The starting design is an antibody Fv modelled against the sulfur carrier protein ThiS from Pseudomonadota, with loops from both chains gathered around the end of a target helix and the loop that follows it. Every effect described here, like every structure, is computed rather than measured.

Target sequence: MLQHEASTELIVNGRKTVSEAGTLAALIVEQGLGEAKVATALNGQFVPEARRATTALSSGDRVEIVSARQGG

Starting design: VH: EVQLVQSGAEVKKPGASVKVSCKASGYTSDFESMHWVRQAPGQGLEWIGYIYLKYGLTTYARKFQGRVTMTADTSTSTVYMELSSLRSEDTAVYYCARRSEDSLTGLAYWGQGTLVTVSS VL: DVQVTQSPSSLSASVGDRVTITCRSSQSVSNIFGNNRLSWYLHKPGKAPQLLIYEASDRASGVPDRFSGSGSGTDFTLTISSLQPEDFATYYCQQFYKGRYTFGQGTKVEIK

The two are predicted to dock like this:
Amino acid sequence: MLQHEASTELIVNGRKTVSEAGTLAALIVEQGLGEAKVATALNGQFVPEARRATTALSSGDRVEIVSARQGG
Amino acid sequence: EVQLVQSGAEVKKPGASVKVSCKASGYTSDFESMHWVRQAPGQGLEWIGYIYLKYGLTTYARKFQGRVTMTADTSTSTVYMELSSLRSEDTAVYYCARRSEDSLTGLAYWGQGTLVTVSS
Amino acid sequence: DVQVTQSPSSLSASVGDRVTITCRSSQSVSNIFGNNRLSWYLHKPGKAPQLLIYEASDRASGVPDRFSGSGSGTDFTLTISSLQPEDFATYYCQQFYKGRYTFGQGTKVEIK
């Protein structure tokens, strides 16, 4: 039996987003922001860069991604 | 200035594996990823995958899933691409490539290419 | 599953001509910030590809201003305003979608 990558429905910056990412880091890379300076939060809680790869995503999660340049 | 230097040409038989290296130099702080792209004779450019060191991620094109492995040695700033179960259609020039600081996804820096020939 | 189609596959042109190449993606390449993750490359036999345009419309360092890119979402255009002898090459668009890169099939620009 062939398996395919699971996808989840997230709310990213207030918009419904279908994603194959299992972690916050994978989502950032999906958006083409892997080497960009951004700030991230999951369900209202700040997630520092060092924790993104170990921060799992579940269906219905709310993710905020903010450019560090815009924060200035 | 960034330079990407690849290992030399290889000749392989069908069924063998090849491991191509790519050493980065001139880099100051942003060595976090490397892409691999190939071009077979008479064909277009084909993306193979990338390794993204900051998050410990690899992503491969679906065509290569199960046959390609990308690894890195951060102490030498070297990335490796290993392709197994070689076939004649894997004959190509293989490039490593990296994005510039200015782009999100554009590949500005390219190695010189490594010719891999698969023949009986 | 995502397809990237360039048009035309080849063309013949003279020095001084205006050349337009199109690239269509089956899925939008815009990210959450509206960045269009679409790049254009020039490729000559025996040389590594050269990045011309990133994020649909931004010229890479050292690229002459005769090269321009436009478009958003799924439809993109590379324009060479006045073709020069060094511009006879194969051109590729490249998209990024959900973590994967896909190159178009290429457009060969040949001397008429």

Numbering is sequential along each chain and follows no antibody scheme. Heavy-chain Tyr50, Tyr52, Tyr55 and Leu57 surround target Val29 on the helix. Heavy-chain Ser33 and Arg99 hold target Glu35 in the loop, and heavy-chain Lys54 pairs with target Glu49. Light-chain Ile32 and Phe33 cover a hydrophobic patch that includes target Val12, Leu33 and Ile65, while light-chain Phe96 lies against target Glu30 and Gly32.

The first mutant changes heavy-chain arginine 98 to glutamine and leucine 104 to isoleucine, and it is predicted to bind about as tightly as the start. Heavy-chain Arg98 only grazes target Glu35, so glutamine has little to lose. Isoleucine branches closer to the backbone than leucine, and at position 104 it gives up target Leu33 for a faint touch on Gly32. The start remains the working design, the best so far and the base for each new mutant.

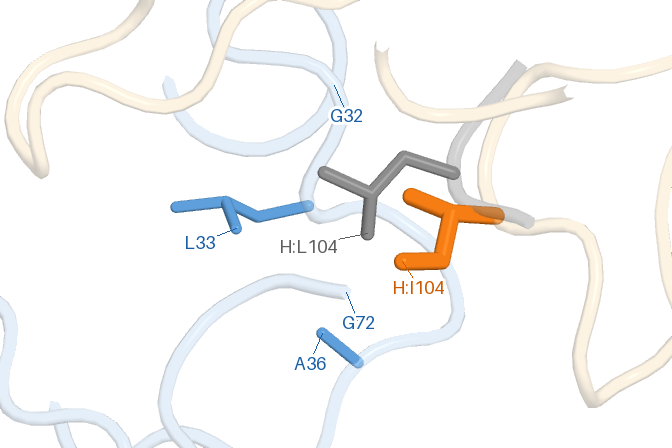
Heavy-chain leucine 104 to isoleucine near target Gly32, Leu33 and Ala36, with the old side chain gray, the new one orange and the target residues blue. Each close-up shows one of several predicted models, with close polar atoms joined by dashes; some don't hold up in repeat predictions, and the text doesn't count them.

The mutant with heavy-chain aspartate 102 to glutamate is expected to bind about as well as the working design. Neither side chain makes a lasting contact with the target, and the charge is the same. The substitution is not kept.

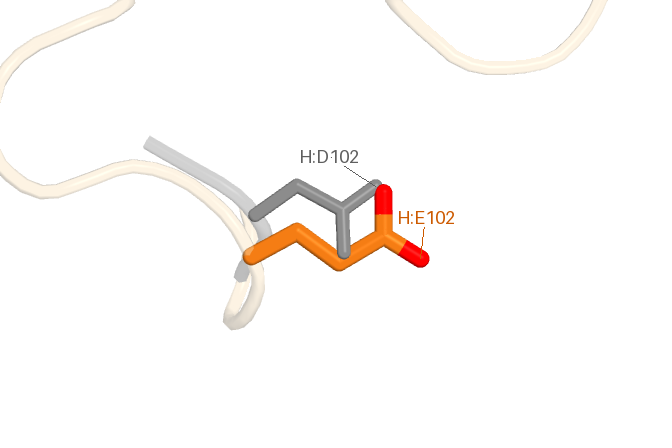
Heavy-chain aspartate 102 to glutamate, with no target residue close enough to draw.

Were the binder to take on heavy-chain glutamate 32 to tyrosine and light-chain isoleucine 32 to valine, the predicted result would be an improvement in binding. The old glutamate rests against target Glu35, placing like charges together. Tyrosine only brushes that residue, and heavy-chain Arg98 now forms a salt bridge to it. The smaller light-chain valine keeps target Val12, Ile65 and the backbone hydrogen bond to Gln31, while trading Leu33 for Asn13. Relief of charge repulsion is a plausible cause, although neither substitution is tested alone. Both enter the working design.

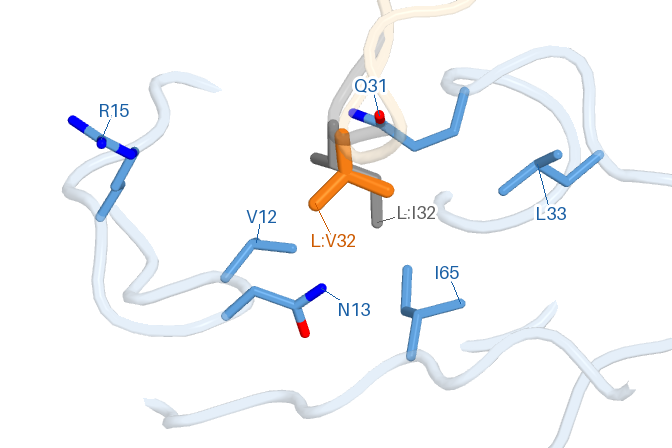
Light-chain isoleucine 32 to valine among target Val12, Asn13, Gln31, Leu33 and Ile65.

Once light-chain asparagine 31 is changed to tryptophan, the modelled interaction is about as strong as before. Tryptophan still leans on target Gln31 but lacks asparagine's hydrogen bond to its backbone. Next door, light-chain Val32 leaves target Val12 and Asn13 and picks up Leu33. Gains and losses appear to cancel, and asparagine stays.

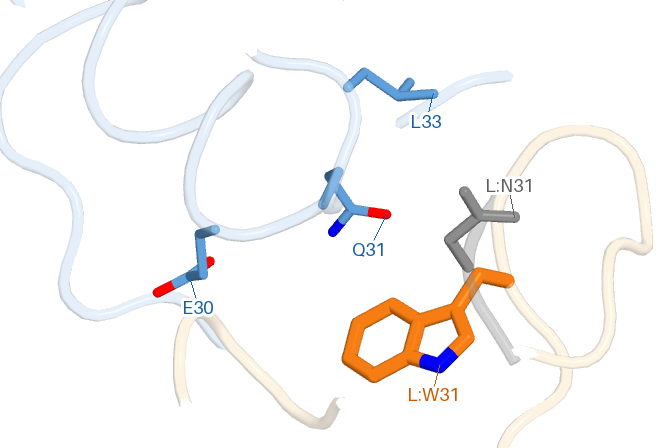
Light-chain asparagine 31 to tryptophan beside target Glu30, Gln31 and Leu33.

Between the working design and a mutant with light-chain phenylalanine 33 to tyrosine and phenylalanine 96 to threonine, the better predicted binder is the working design. Light-chain Phe33 spreads across target Leu33, Val38, Ile65, Val66 and Ser67. Tyrosine retains only the Leu33 packing and hydrogen bonds to the backbone of target Ile65 and Ser67 instead. At position 96, the short threonine loses target Glu30 and Gly32. Either loss of packing could be responsible, and both substitutions are dropped.

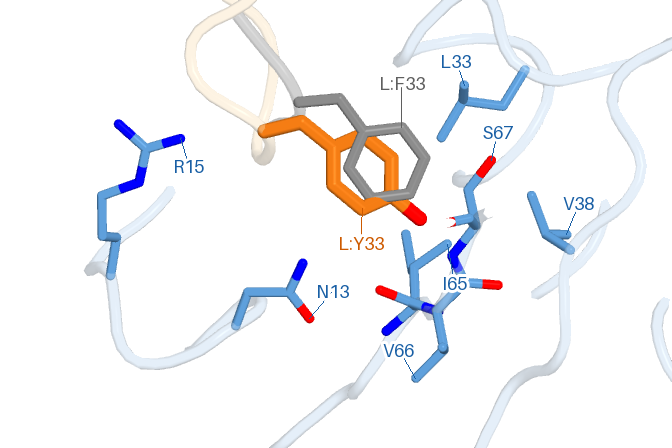
Light-chain phenylalanine 33 to tyrosine near target Leu33, Val38, Ile65, Val66 and Ser67.

For light-chain phenylalanine 96 to arginine, the computed effect on affinity is strongly detrimental. Arginine finds a hydrogen bond to the backbone of target Val29 but abandons the ring's contacts with target Glu30 and Gly32. Light-chain Asn31 and Arg37 also lose their packing against target Gln31. Glycine leaves the backbone accessible, and a flat ring probably covers that surface better than a flexible, charged chain. Phenylalanine stays.

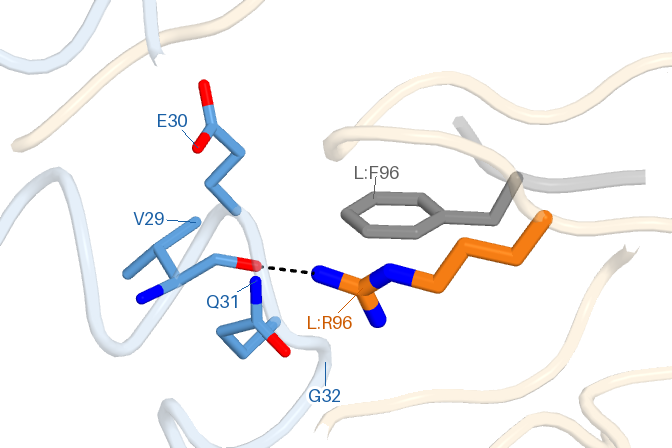
Light-chain phenylalanine 96 to arginine alongside target Val29, Glu30, Gln31 and Gly32.

With heavy-chain tyrosine 55 to glutamate and threonine 105 to histidine, the binder is predicted to hold the target far less tightly. Heavy-chain Tyr55 nestles among target Ala25, Val29, Arg52 and Ala53 and hydrogen bonds to Arg52. Glutamate keeps none of this, even with that positive charge nearby. Histidine gains packing and a hydrogen bond at target Gly32, which threonine scarcely reaches, although heavy-chain Leu104 loses target Leu33. The missing tyrosine is the likelier cause, but the pair is not separated. Neither is kept.

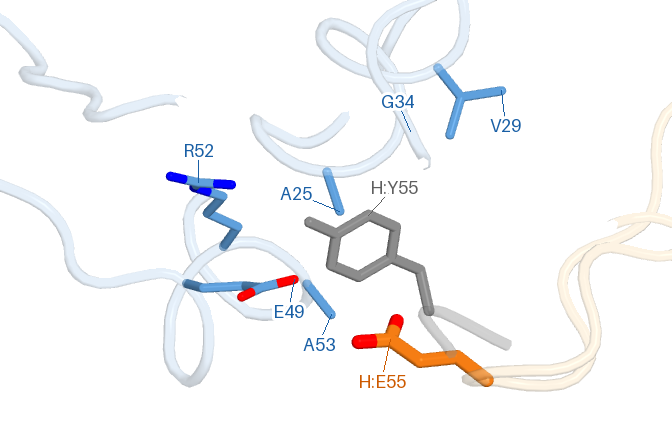
Heavy-chain tyrosine 55 to glutamate among target Ala25, Val29, Arg52 and Ala53.

The mutant with heavy-chain serine 33 to arginine is expected to bind much worse. Serine touches target Glu35 only lightly in the working design, whereas arginine presses against it and forms a salt bridge, as heavy-chain Arg98 loses its own. This exchange does not explain so large a loss, though crowding around the glutamate is possible. Serine stays.

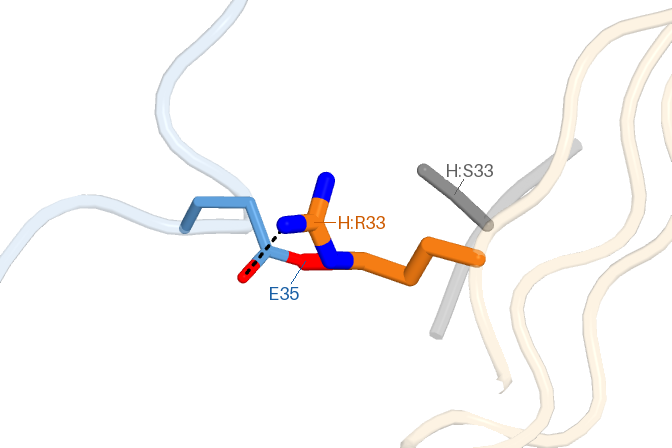
Heavy-chain serine 33 to arginine next to target Glu35.

Were light-chain valine 32 changed to histidine, the computed result would be a loss of binding. Histidine keeps target Val12 and reaches Arg15, but it gives up valine's packing against target Asn13, Gln31 and Ile65. It still hydrogen bonds to target Gln31, though no longer through its own backbone, and light-chain Asn31 lets go of that residue. The polar ring seems to fit this patch poorly, and valine is retained.

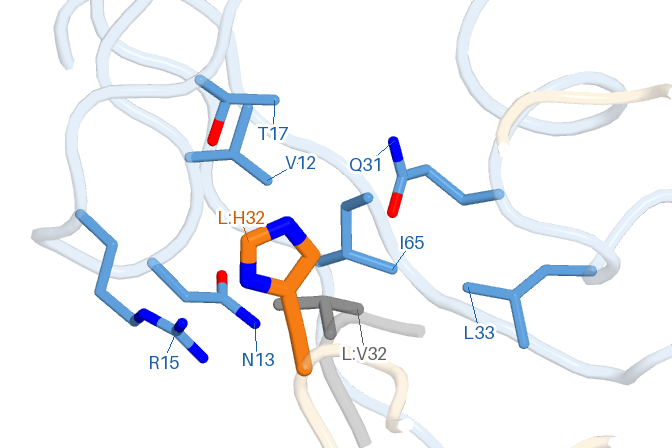
Light-chain valine 32 to histidine near target Val12, Asn13, Arg15, Gln31 and Ile65.

Once heavy-chain arginine 99 to tyrosine is combined with light-chain phenylalanine 33 to tyrosine, arginine 37 to tryptophan and glutamate 55 to aspartate, the predicted interaction is severely undermined. Heavy-chain Tyr99 lies against target Glu35 but cannot replace the salt bridge. Light-chain Tyr33 again sheds most of phenylalanine's packing, and Trp37 loses arginine's hydrogen bonds to the backbone of target Glu30 and Gln31. Light-chain position 55 has no stable contact in either form. The whole binder also shifts on the target, so no single substitution can be blamed, and none is kept.

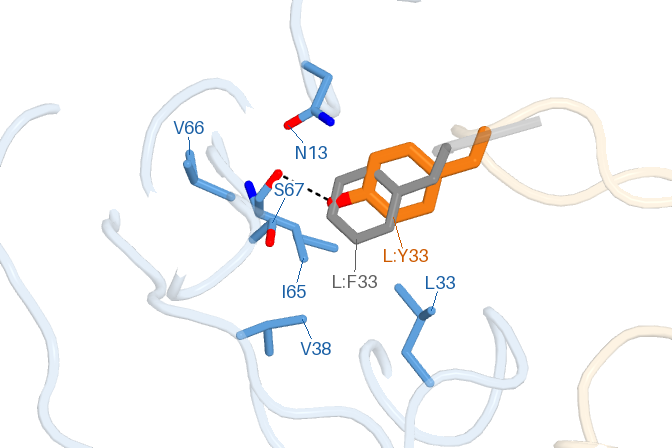
Light-chain phenylalanine 33 to tyrosine with target Asn13, Leu33, Val38 and Ile65.

Between the working design and a mutant with light-chain lysine 98 to leucine, the better predicted binder is the mutant. Lysine lies against target Glu30 without forming a salt bridge, while leucine settles on target Ser19 and Glu20. Light-chain Phe96 also gains target Val29. The position seems to reward nonpolar packing more than an unpaired charge, and leucine joins the working design.

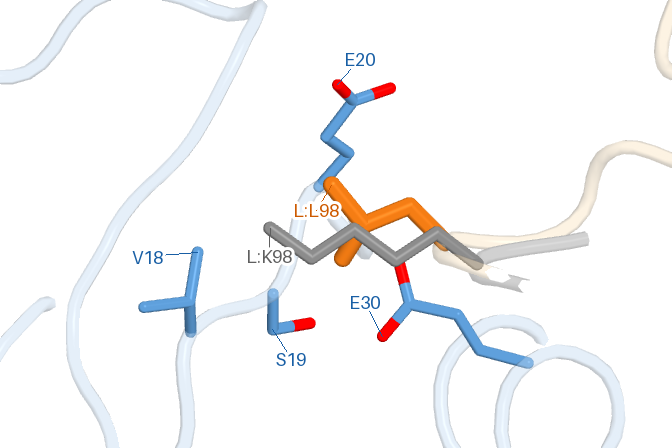
Light-chain lysine 98 to leucine near target Val18, Ser19, Glu20 and Glu30.

For heavy-chain lysine 54 to arginine and leucine 57 to valine, together with light-chain phenylalanine 33 to leucine and arginine 37 to leucine, the expected effect on affinity is beneficial. Heavy-chain Arg54 preserves the salt bridge to target Glu49, while Val57 loses target Ala26 and only skims Val29. Light-chain Leu33 retains just target Leu33 from the hydrophobic patch, and light-chain Leu37 gives up the hydrogen bond to the backbone of target Glu30. Heavy-chain Arg99 gains a hydrogen bond to the backbone of target Glu35, but most of the changes are losses, so the contacts do not readily explain the improvement. All four substitutions are carried forward as a group.

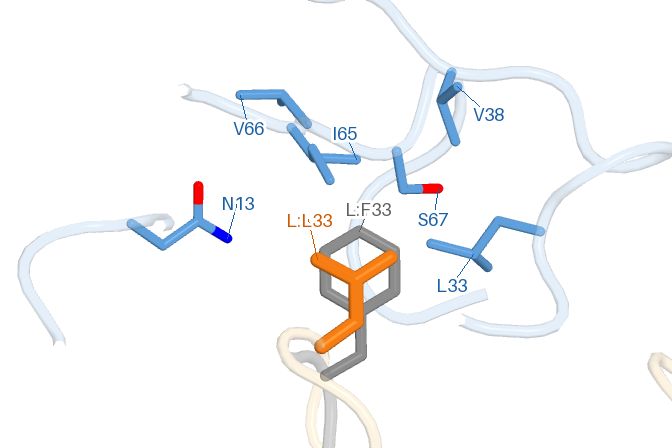
Light-chain phenylalanine 33 to leucine near target Leu33, Val38, Ile65 and Val66.

With heavy-chain tyrosine 52 to asparagine, the binder is predicted to hold the target about as tightly as the working design does. Asparagine loses the ring's packing against target Val29, Gly34 and Glu35 but preserves the hydrogen bond to the Gly34 backbone. Its neighbours may compensate, since heavy-chain Arg54 now bonds to the backbone of target Ala36 and heavy-chain Tyr55 reaches target Gly34. Tyrosine stays.

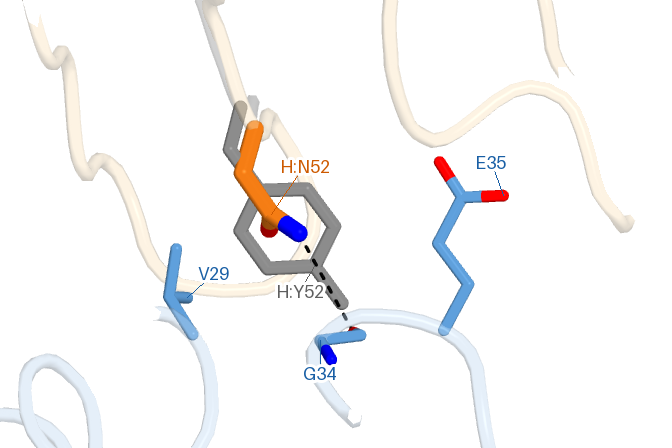
Heavy-chain tyrosine 52 to asparagine beside target Val29, Gly34 and Glu35.

The mutant with heavy-chain arginine 99 to lysine and light-chain valine 32 to leucine is computed to bind worse. Lysine keeps the salt bridge to target Glu35 but loses the hydrogen bond to its backbone, which arginine's branched tip can supply at the same time. Leucine keeps valine's contacts and adds target Thr17. The lost bond is a reasonable suspect, although leucine's extra bulk may also matter. Both substitutions are discarded.

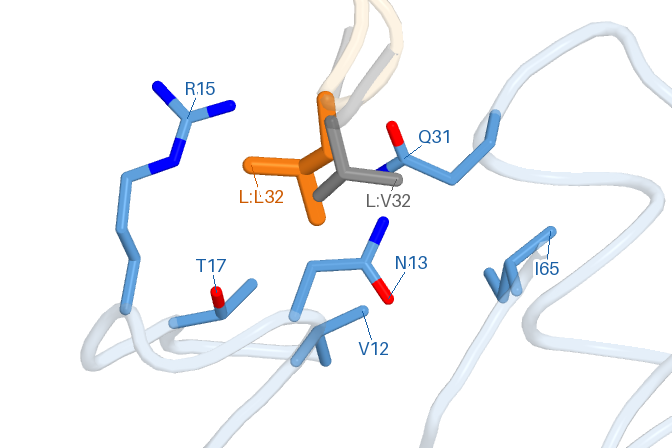
Light-chain valine 32 to leucine among target Val12, Thr17, Gln31 and Ile65.

Were the binder to take on heavy-chain arginine 54 to glutamine and arginine 98 to leucine, plus light-chain leucine 98 to valine and glycine 99 to arginine, a loss of binding would be expected. Heavy-chain Gln54 reduces the salt bridge with target Glu49 to a hydrogen bond, while heavy-chain position 98 has no stable contact either way. Light-chain Val98 touches target Glu30, as leucine now does in the working design. Light-chain Arg99 adds a salt bridge to target Glu20 and packing against Val29 and Glu30, where glycine offers almost nothing. Losing the charge pair at target Glu49 may outweigh these gains, but that is not tested alone. None is kept.

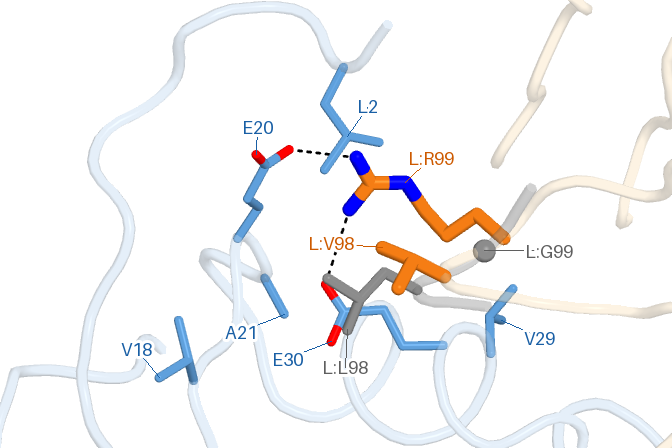
Light-chain glycine 99 to arginine and leucine 98 to valine near target Glu20, Val29 and Glu30.

Once heavy-chain aspartate 102 is changed to glutamate and light-chain glycine 34 to aspartate, the modelled interaction is essentially preserved. Heavy-chain position 102 again stays clear of the target. Light-chain Asp34 forms a salt bridge with target Arg15 where glycine makes no contact, but the pairing may only repay the cost of drawing both charges away from water. The working design is unchanged.

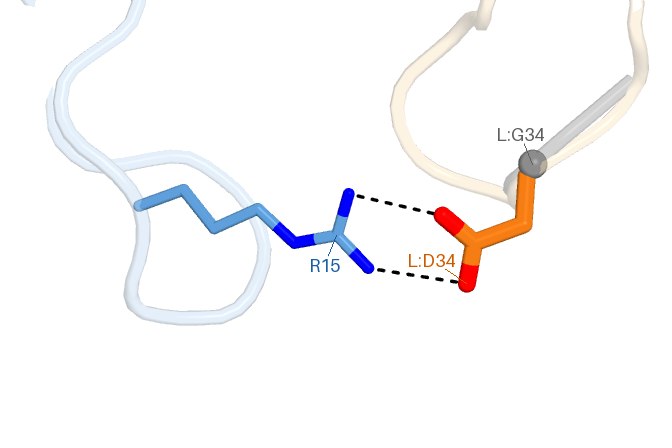
Light-chain glycine 34 to aspartate next to target Arg15.

The best design overall therefore carries heavy-chain Tyr32, Arg54 and Val57 with light-chain Val32, Leu33, Leu37 and Leu98. It is predicted to bind far better than the start, and its interface is modelled with confidence.

Final design: VH: EVQLVQSGAEVKKPGASVKVSCKASGYTSDFYSMHWVRQAPGQGLEWIGYIYLRYGVTTYARKFQGRVTMTADTSTSTVYMELSSLRSEDTAVYYCARRSEDSLTGLAYWGQGTLVTVSS VL: DVQVTQSPSSLSASVGDRVTITCRSSQSVSNVLGNNLLSWYLHKPGKAPQLLIYEASDRASGVPDRFSGSGSGTDFTLTISSLQPEDFATYYCQQFYLGRYTFGQGTKVEIK

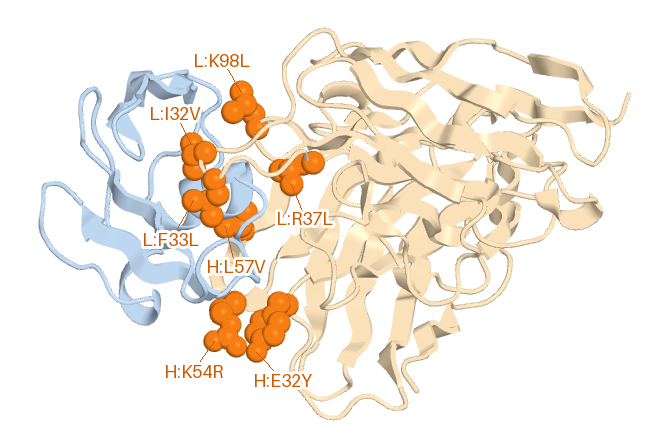
The whole final complex, with the target pale blue, the binder pale orange and the side chains that differ from the start as orange spheres.

The predictions favor a binder that meets this target's glutamates with well-placed positive charges. Heavy-chain Arg99 grips both the side chain and backbone of target Glu35, helped by a small serine at heavy-chain 33 and, apparently, an uncharged residue at heavy-chain 32. Heavy-chain Arg54 pairs with target Glu49, and in the final design heavy-chain Arg62 and light-chain Arg100 pair with target Glu20.

Between these charges, the predictions favor aromatic rings at heavy-chain 55, against target Val29 and Arg52, and at light-chain 96, over target Glu30 to Gly32. They also favor a compact valine at light-chain 32, against target Val12 and Gln31, and a nonpolar leucine at light-chain 98. They argue against replacing either ring with a polar or charged side chain, against arginine at heavy-chain 33 and histidine at light-chain 32, and against assuming that an added salt bridge is a gain in itself.